A phenylalanine on a helix, flanked by leucine and cysteine side chains, marks the binding site of our target, an HDOD domain-containing protein from Gammaproteobacteria.

Target sequence: QVLALQLFREVCAPEPDFVRIESIITQDVALSYKLLRFVNTQITTLEVEISSFRQALIYLGQDKLKQFVSLVVASYISSNKPR

Starting minibinder, 68 residues: SPSYKEMVIEFQRNLMASGYSPATTYSITARLLRMLIEAAKEEGASEEDIEELEELLEAAEEKAEENQ

Structure prediction before any mutation:
């Protein structure tokens, strides 16, 4: 999907535009759901609740966002694998 | 700005850290590079940029076979 490639290139840019990244993710219900699931796997304490995409992006930072997007791209490319 | 090589290395690191095998990682990398090359050609990227991507593709394909 073109959106997955656009997301990958934006996140890997030297200074990513997080507003644009948020826009791309929130336009796609499946991406939004995957992001929230990914963020919840990163939470090691019960004191932090992430319930909005803005909070998720802020919590992750660029490095973890790159990891998330890499997995999304890999999943898209691997059409023969269950999601 | 990071080079294509740096983008690919980080992509592969992220996949392996998430549990992908080397063989799968290199195979997925090759497919990503084919998509990037197609997009770069459509956007009118320089011959130098396309050659760099094609070299990375060849390396990924070779490593995918070595790890089967």
């Amino acid at each position: 999907q073109v959106l997955a490639l656009q997301l990958f290139r934006e996140v890997c840019a030297p200074e990513p535009d997080f507003v644009r990244i948020e826009s791309i993710i929130t336009q796609d219900v499946a991406l939004s759901y995957k992001l929230l699931r990914f963020v919840n796997t990163q939470i090691t304490t019960l004191e932090v609740e992430i319930s909005s995409f803005r909070q998720a992006l802020i919590y992750l930072g660029q490095d973890k966002l790159k990891q998330f997007v890499s997995l999304v791209v890999a999943s898209y490319i691997s059409s023969n694998k269950p999601r | 700005s990071p080079s294509y090589k740096e983008m690919v290395i980080e992509f592969q690191r992220n996949l392996m850290a998430s549990g992908y095998s080397p063989a799968t990682t290199y195979s997925i990398t090759a497919r990503l590079l084919r998509m990037l090359i197609e997009a770069a050609k459509e956007e009118g990227a320089s011959e130098e940029d396309i050659e760099e991507l094609e070299e990375l593709l060849e390396a990924a394909e070779e490593k995918a076979e070595e790890n089967q």

Every structure here is computed, and every effect on binding is predicted from those structures rather than measured. Each trial alters the working design, the best binder so far. Residues belong to the binder unless marked as the target's.

## Trial 1: E10F/E43S

E10 forms a salt bridge with target K66, close to target D63, while E43 pairs with target R9. What does E10F/E43S do to the predicted strength of the complex?

Result: Weakens it greatly. The variant has no reliable docking position. Losing the charge pairs may contribute, but so may the bulky new ring.

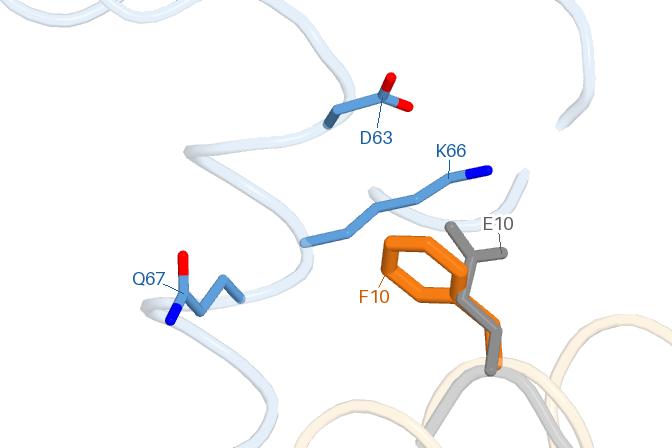
E10F, with the old side chain gray, the new one orange, and target D63, K66 and Q67 blue. Here and below, any dashes link polar atoms that lie close in one sampled model; the description keeps to bonds found in a majority of the models.

## Trial 2: E10Y/R31F/M35R

E10 pairs with target K66, R31 hydrogen-bonds to the backbone of target I77, and M35 rests against target Y76 and I77. Does E10Y/R31F/M35R gain or lose predicted affinity?

Result: It loses a great deal, and its placement becomes uncertain. Phenylalanine cannot supply arginine's hydrogen bond, and a charge at 35 may suit its nonpolar neighbours poorly.

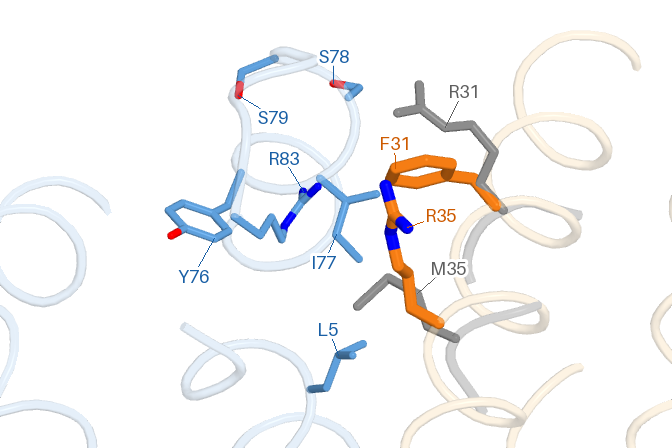
R31F and M35R with target L5, Y76 and I77.

## Trial 3: N14E/L15M/E43Q

N14 touches target Q67 and hydrogen-bonds to target S70, L15 lies against target S70 and A74, and E43 pairs with target R9. Is modelled binding worse or better with N14E/L15M/E43Q?

Result: Far worse. No dependable arrangement emerges. Position 14 loses a hydrogen-bond donor, 15 changes shape and 43 loses its charge, any of which could matter.

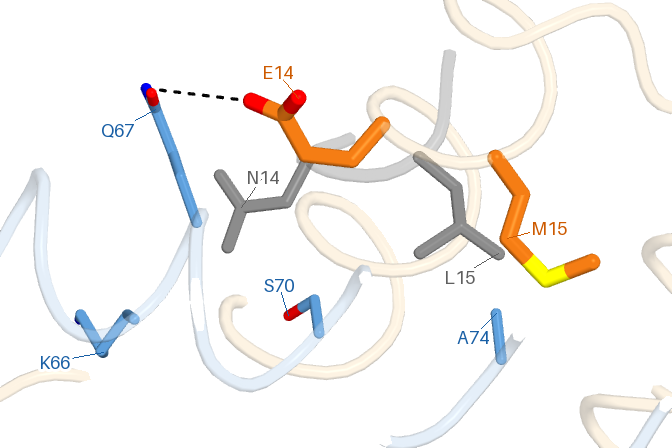
N14E and L15M with target Q67, S70 and A74.

## Trial 4: F11N/R31Q/L36H

F11 nestles among target F8, S70 and V73. R31 holds target I77, and L36 meets target L5 and R9. What verdict would you give F11N/R31Q/L36H?

Result: Unfavourable; predicted binding falls steeply, leaving the new contacts unknown. Polar side chains at 11 and 36 probably cover this largely hydrophobic surface badly.

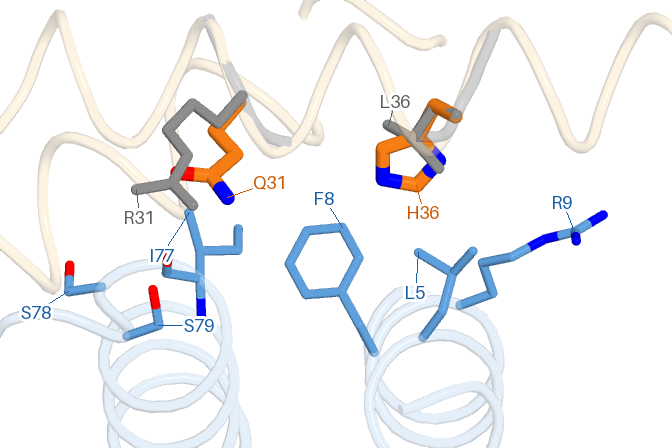
R31Q and L36H with target L5, R9 and I77.

## Trial 5: M7F/F11T/E43D

M7 touches target F8 and C12, F11 shares that target ring, and E43 reaches target R9. In your view, does M7F/F11T/E43D make the binder stick better?

Result: No, computed binding is much worse, with no trustworthy fit. Threonine may leave a hollow that a ring at 7 cannot fill, and aspartate has less reach than glutamate.

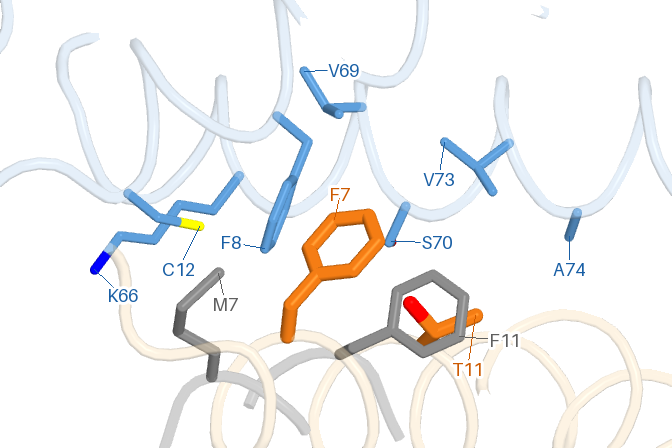
M7F and F11T with target F8, C12 and V73.

## Trial 6: K5R

K5, on the first helix, makes no lasting contact with the target. What does K5R do to the predicted strength of the complex?

Result: Nothing notable. Arginine keeps the charge and also stays clear of the target. The starting sequence remains the working design.

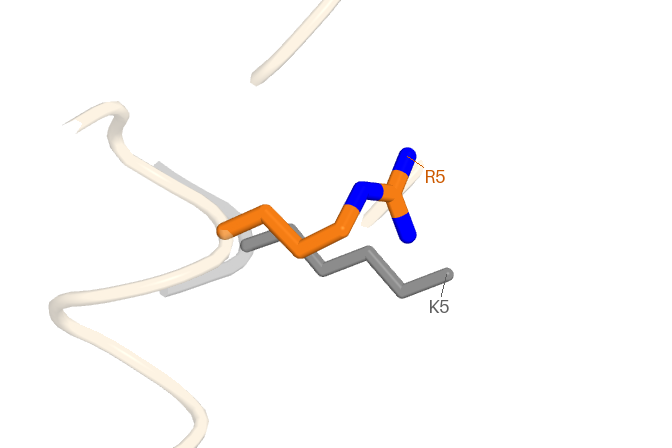
K5R, with no target residue near enough to draw.

## Trial 7: I9E/E10T/E65A

I9 and E65, on the first and third helices, have no steady target partners. E10 pairs with target K66 but sits near the like charge of target D63. Can you tell me whether I9E/E10T/E65A gains or loses affinity?

Result: It gains predicted affinity and becomes the working design. T10 touches target C12, while E9 and A65 stay off the interface. F11 picks up target C12 and A74, and L36 lets go of target R9.

A small, neutral residue at 10 may relieve repulsion without the bulk of the rings tried earlier. The credit cannot be divided among the swaps, but this salt bridge appears dispensable.

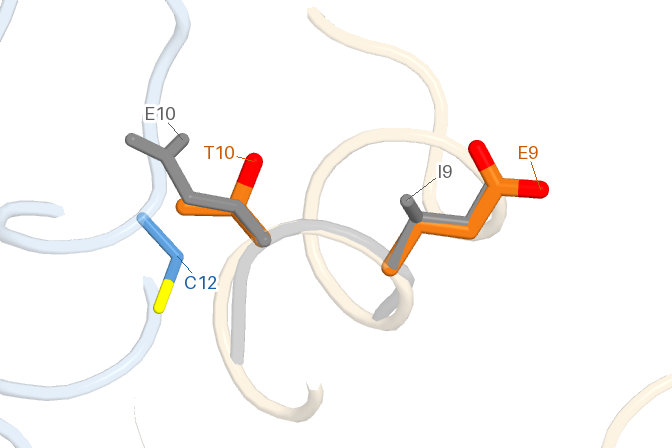
E10T and I9E with target C12.

## Trial 8: I28F

I28, on the second helix, leans on target A74 and I77. Is modelled binding worse or better with I28F?

Result: Better, and the swap is carried forward. F28 keeps those partners and reaches target S78, suggesting that the ring covers more of this helix. Elsewhere, P2 settles against target R9, C12 and A13, while some contacts fade, including N14's hydrogen bond.

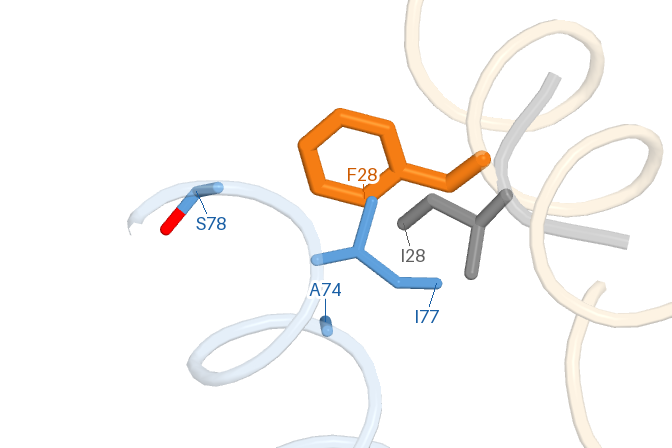
I28F with target A74, I77 and S78.

## Trial 9: L15F/R31H

L15 sits against target S70 and A74, and R31 bonds to the backbone of target I77. What is your verdict on L15F/R31H?

Result: Unfavourable; expected binding drops sharply, and the binder cannot be placed with confidence. The ring may crowd the target helix, or histidine may fall short of the backbone.

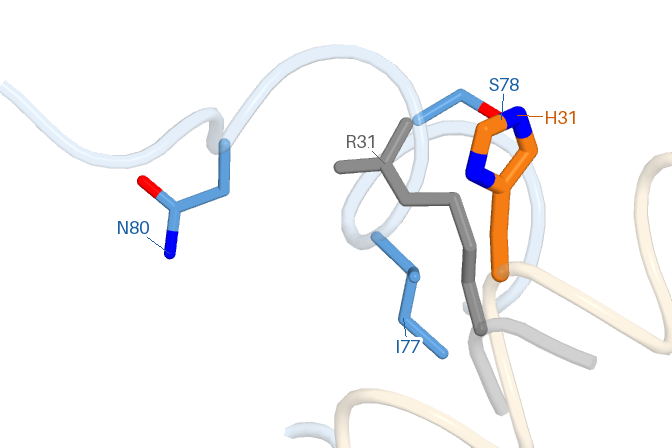
R31H with target I77, S78 and N80.

## Trial 10: F11Y/N14P/L15F

F11, N14 and L15 line one face of the first helix, all touching target S70. Would you expect F11Y/N14P/L15F to make the binder stick better?

Result: No, predicted binding is far worse, and the interface is unresolved. Proline tends to break helices, making it a natural suspect, though the added hydroxyl and bulk could also hurt.

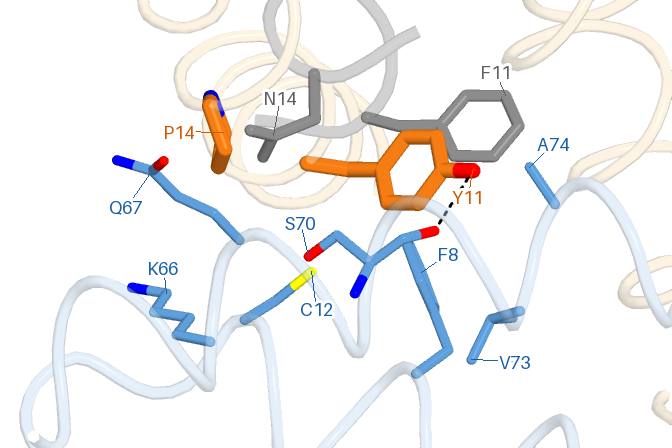
F11Y and N14P with target F8, Q67 and S70.

## Trial 11: S1V/F11L/M35Q

S1 only grazes target P14. F11 contacts target F8, S70 and V73, and M35 now meets target L5 and Y76. What does S1V/F11L/M35Q do to the computed strength of the complex?

Result: Weakens it severely, with no convincing bound structure. Leucine may be a poor substitute for the ring, or glutamine too polar for its surroundings.

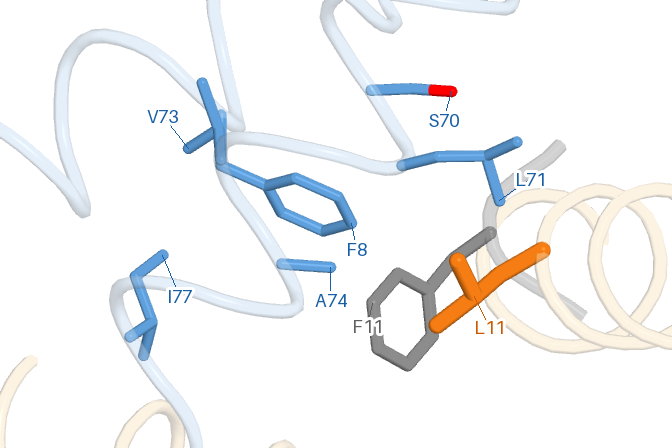
F11L with target F8, S70 and V73.

## Trial 12: S18E

S18, late in the first helix, just brushes target Q67 and L71. Does the S18E variant gain or lose affinity?

Result: Neither; predicted affinity is about the same, and the swap is not kept. E18 hydrogen-bonds to target Q67 and lies against target L71, yet these added contacts bring no evident benefit.

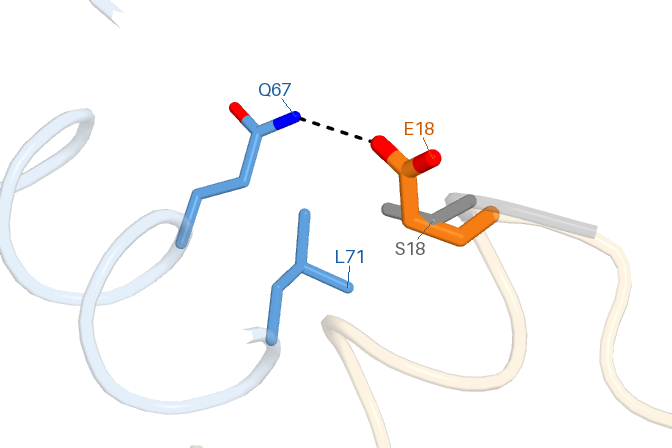
S18E with target Q67 and L71.

## Trial 13: P2T/F11E/E43P

P2 touches target R9, C12 and A13, F11 adjoins target F8, and E43 pairs with target R9. Is predicted binding worse or better with P2T/F11E/E43P?

Result: Much worse, and no clear binding mode appears. Burying a charge at 11 is probably costly, and proline may disturb the second helix.

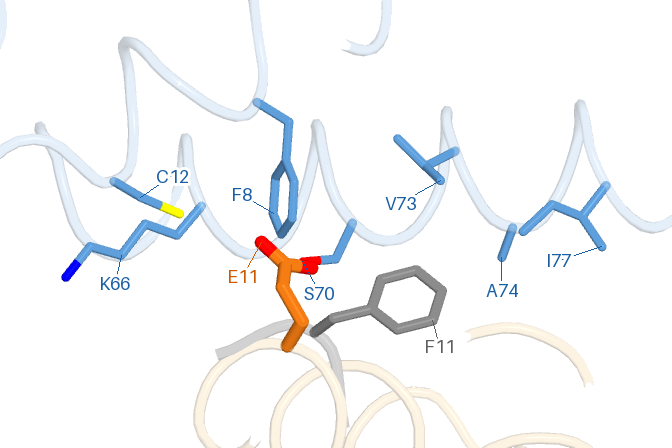
F11E with target F8, C12 and V73.

## Trial 14: F28M/E43I

F28 covers target A74, I77 and S78, and E43 offsets the charge of target R9. How would you judge F28M/E43I?

Result: Unfavourable; modelled binding falls a long way, and the docking is uncertain. The lost ring, the lost salt bridge or both could be responsible.

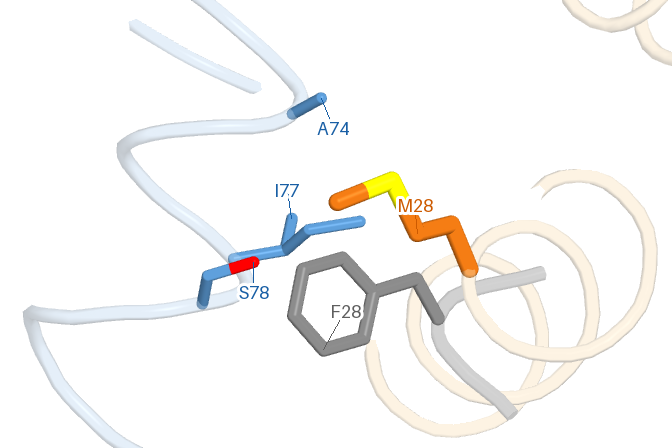
F28M with target A74, I77 and S78.

## Trial 15: E6Y/Y20I

E6, on the first helix, has no regular target partner, and Y20, in a loop, skims target L71 and A74. Do you think E6Y/Y20I makes the binder stick better?

Result: Yes, predicted binding improves, and both swaps join the working design. Y6 rests on target P14, I20 fits against target L71, and N14 regains its hydrogen bond to target S70. Better nonpolar packing at either edge of the site could explain the gain.

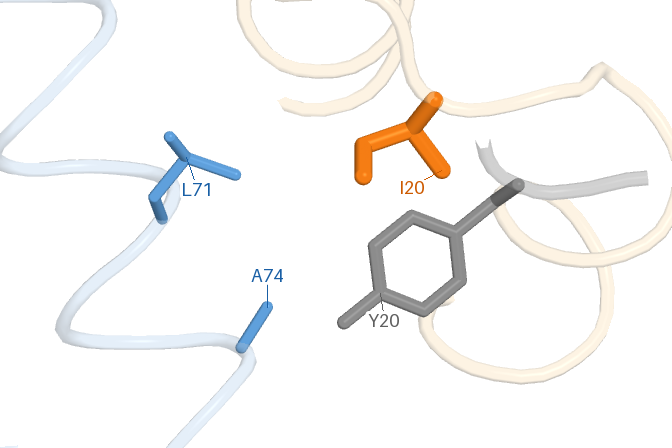
Y20I with target L71 and A74.

## Trial 16: S1P/T29S

Neither S1, at the chain's tip, nor T29, on the second helix, consistently touches the target. What does S1P/T29S do to the predicted strength of the complex?

Result: Nothing notable, presumably because the new side chains also miss the target. Neither swap is kept.

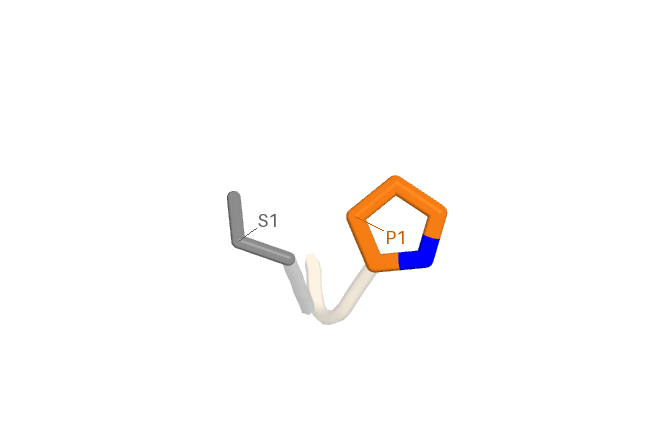
S1P, with no target residue near enough to draw.

## What this target wants

The best design carries E6Y/I9E/E10T/Y20I/I28F/E65A and is predicted to bind far better than the start.

Final sequence: SPSYKYMVETFQRNLMASGISPATTYSFTARLLRMLIEAAKEEGASEEDIEELEELLEAAEEKAAENQ

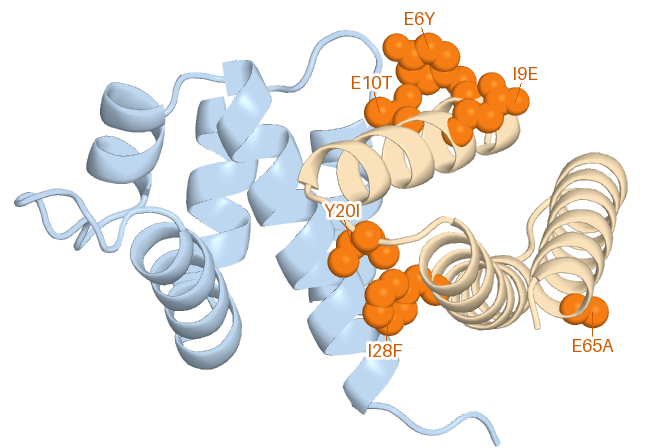
The final complex, with the target pale blue, the binder pale orange and the changed side chains as orange spheres.

The predictions favour a hydrophobic centre, with M7, F11, L32 and L36 around target F8, L15 beside target A74, and M35 against target L5 and I77. Phenylalanine at 28 is the only gain traced to a single swap. Around this centre, they favour hydrogen-bond donors: N14 for target S70, and the long R31 for the backbone of target I77 and N80. At the edges, they lean toward a small neutral residue at 10, an aromatic at 6 and a branched hydrophobe at 20, though each arrives alongside other swaps.

The predictions discourage replacing F11, L15 or R31, adding polarity to the centre, and putting proline in a helix. Every variant lacking E43 also fares badly, although its salt bridge is absent from the final interface. These cautions all come from combined swaps, so they suggest side chains to preserve without showing that any one is essential.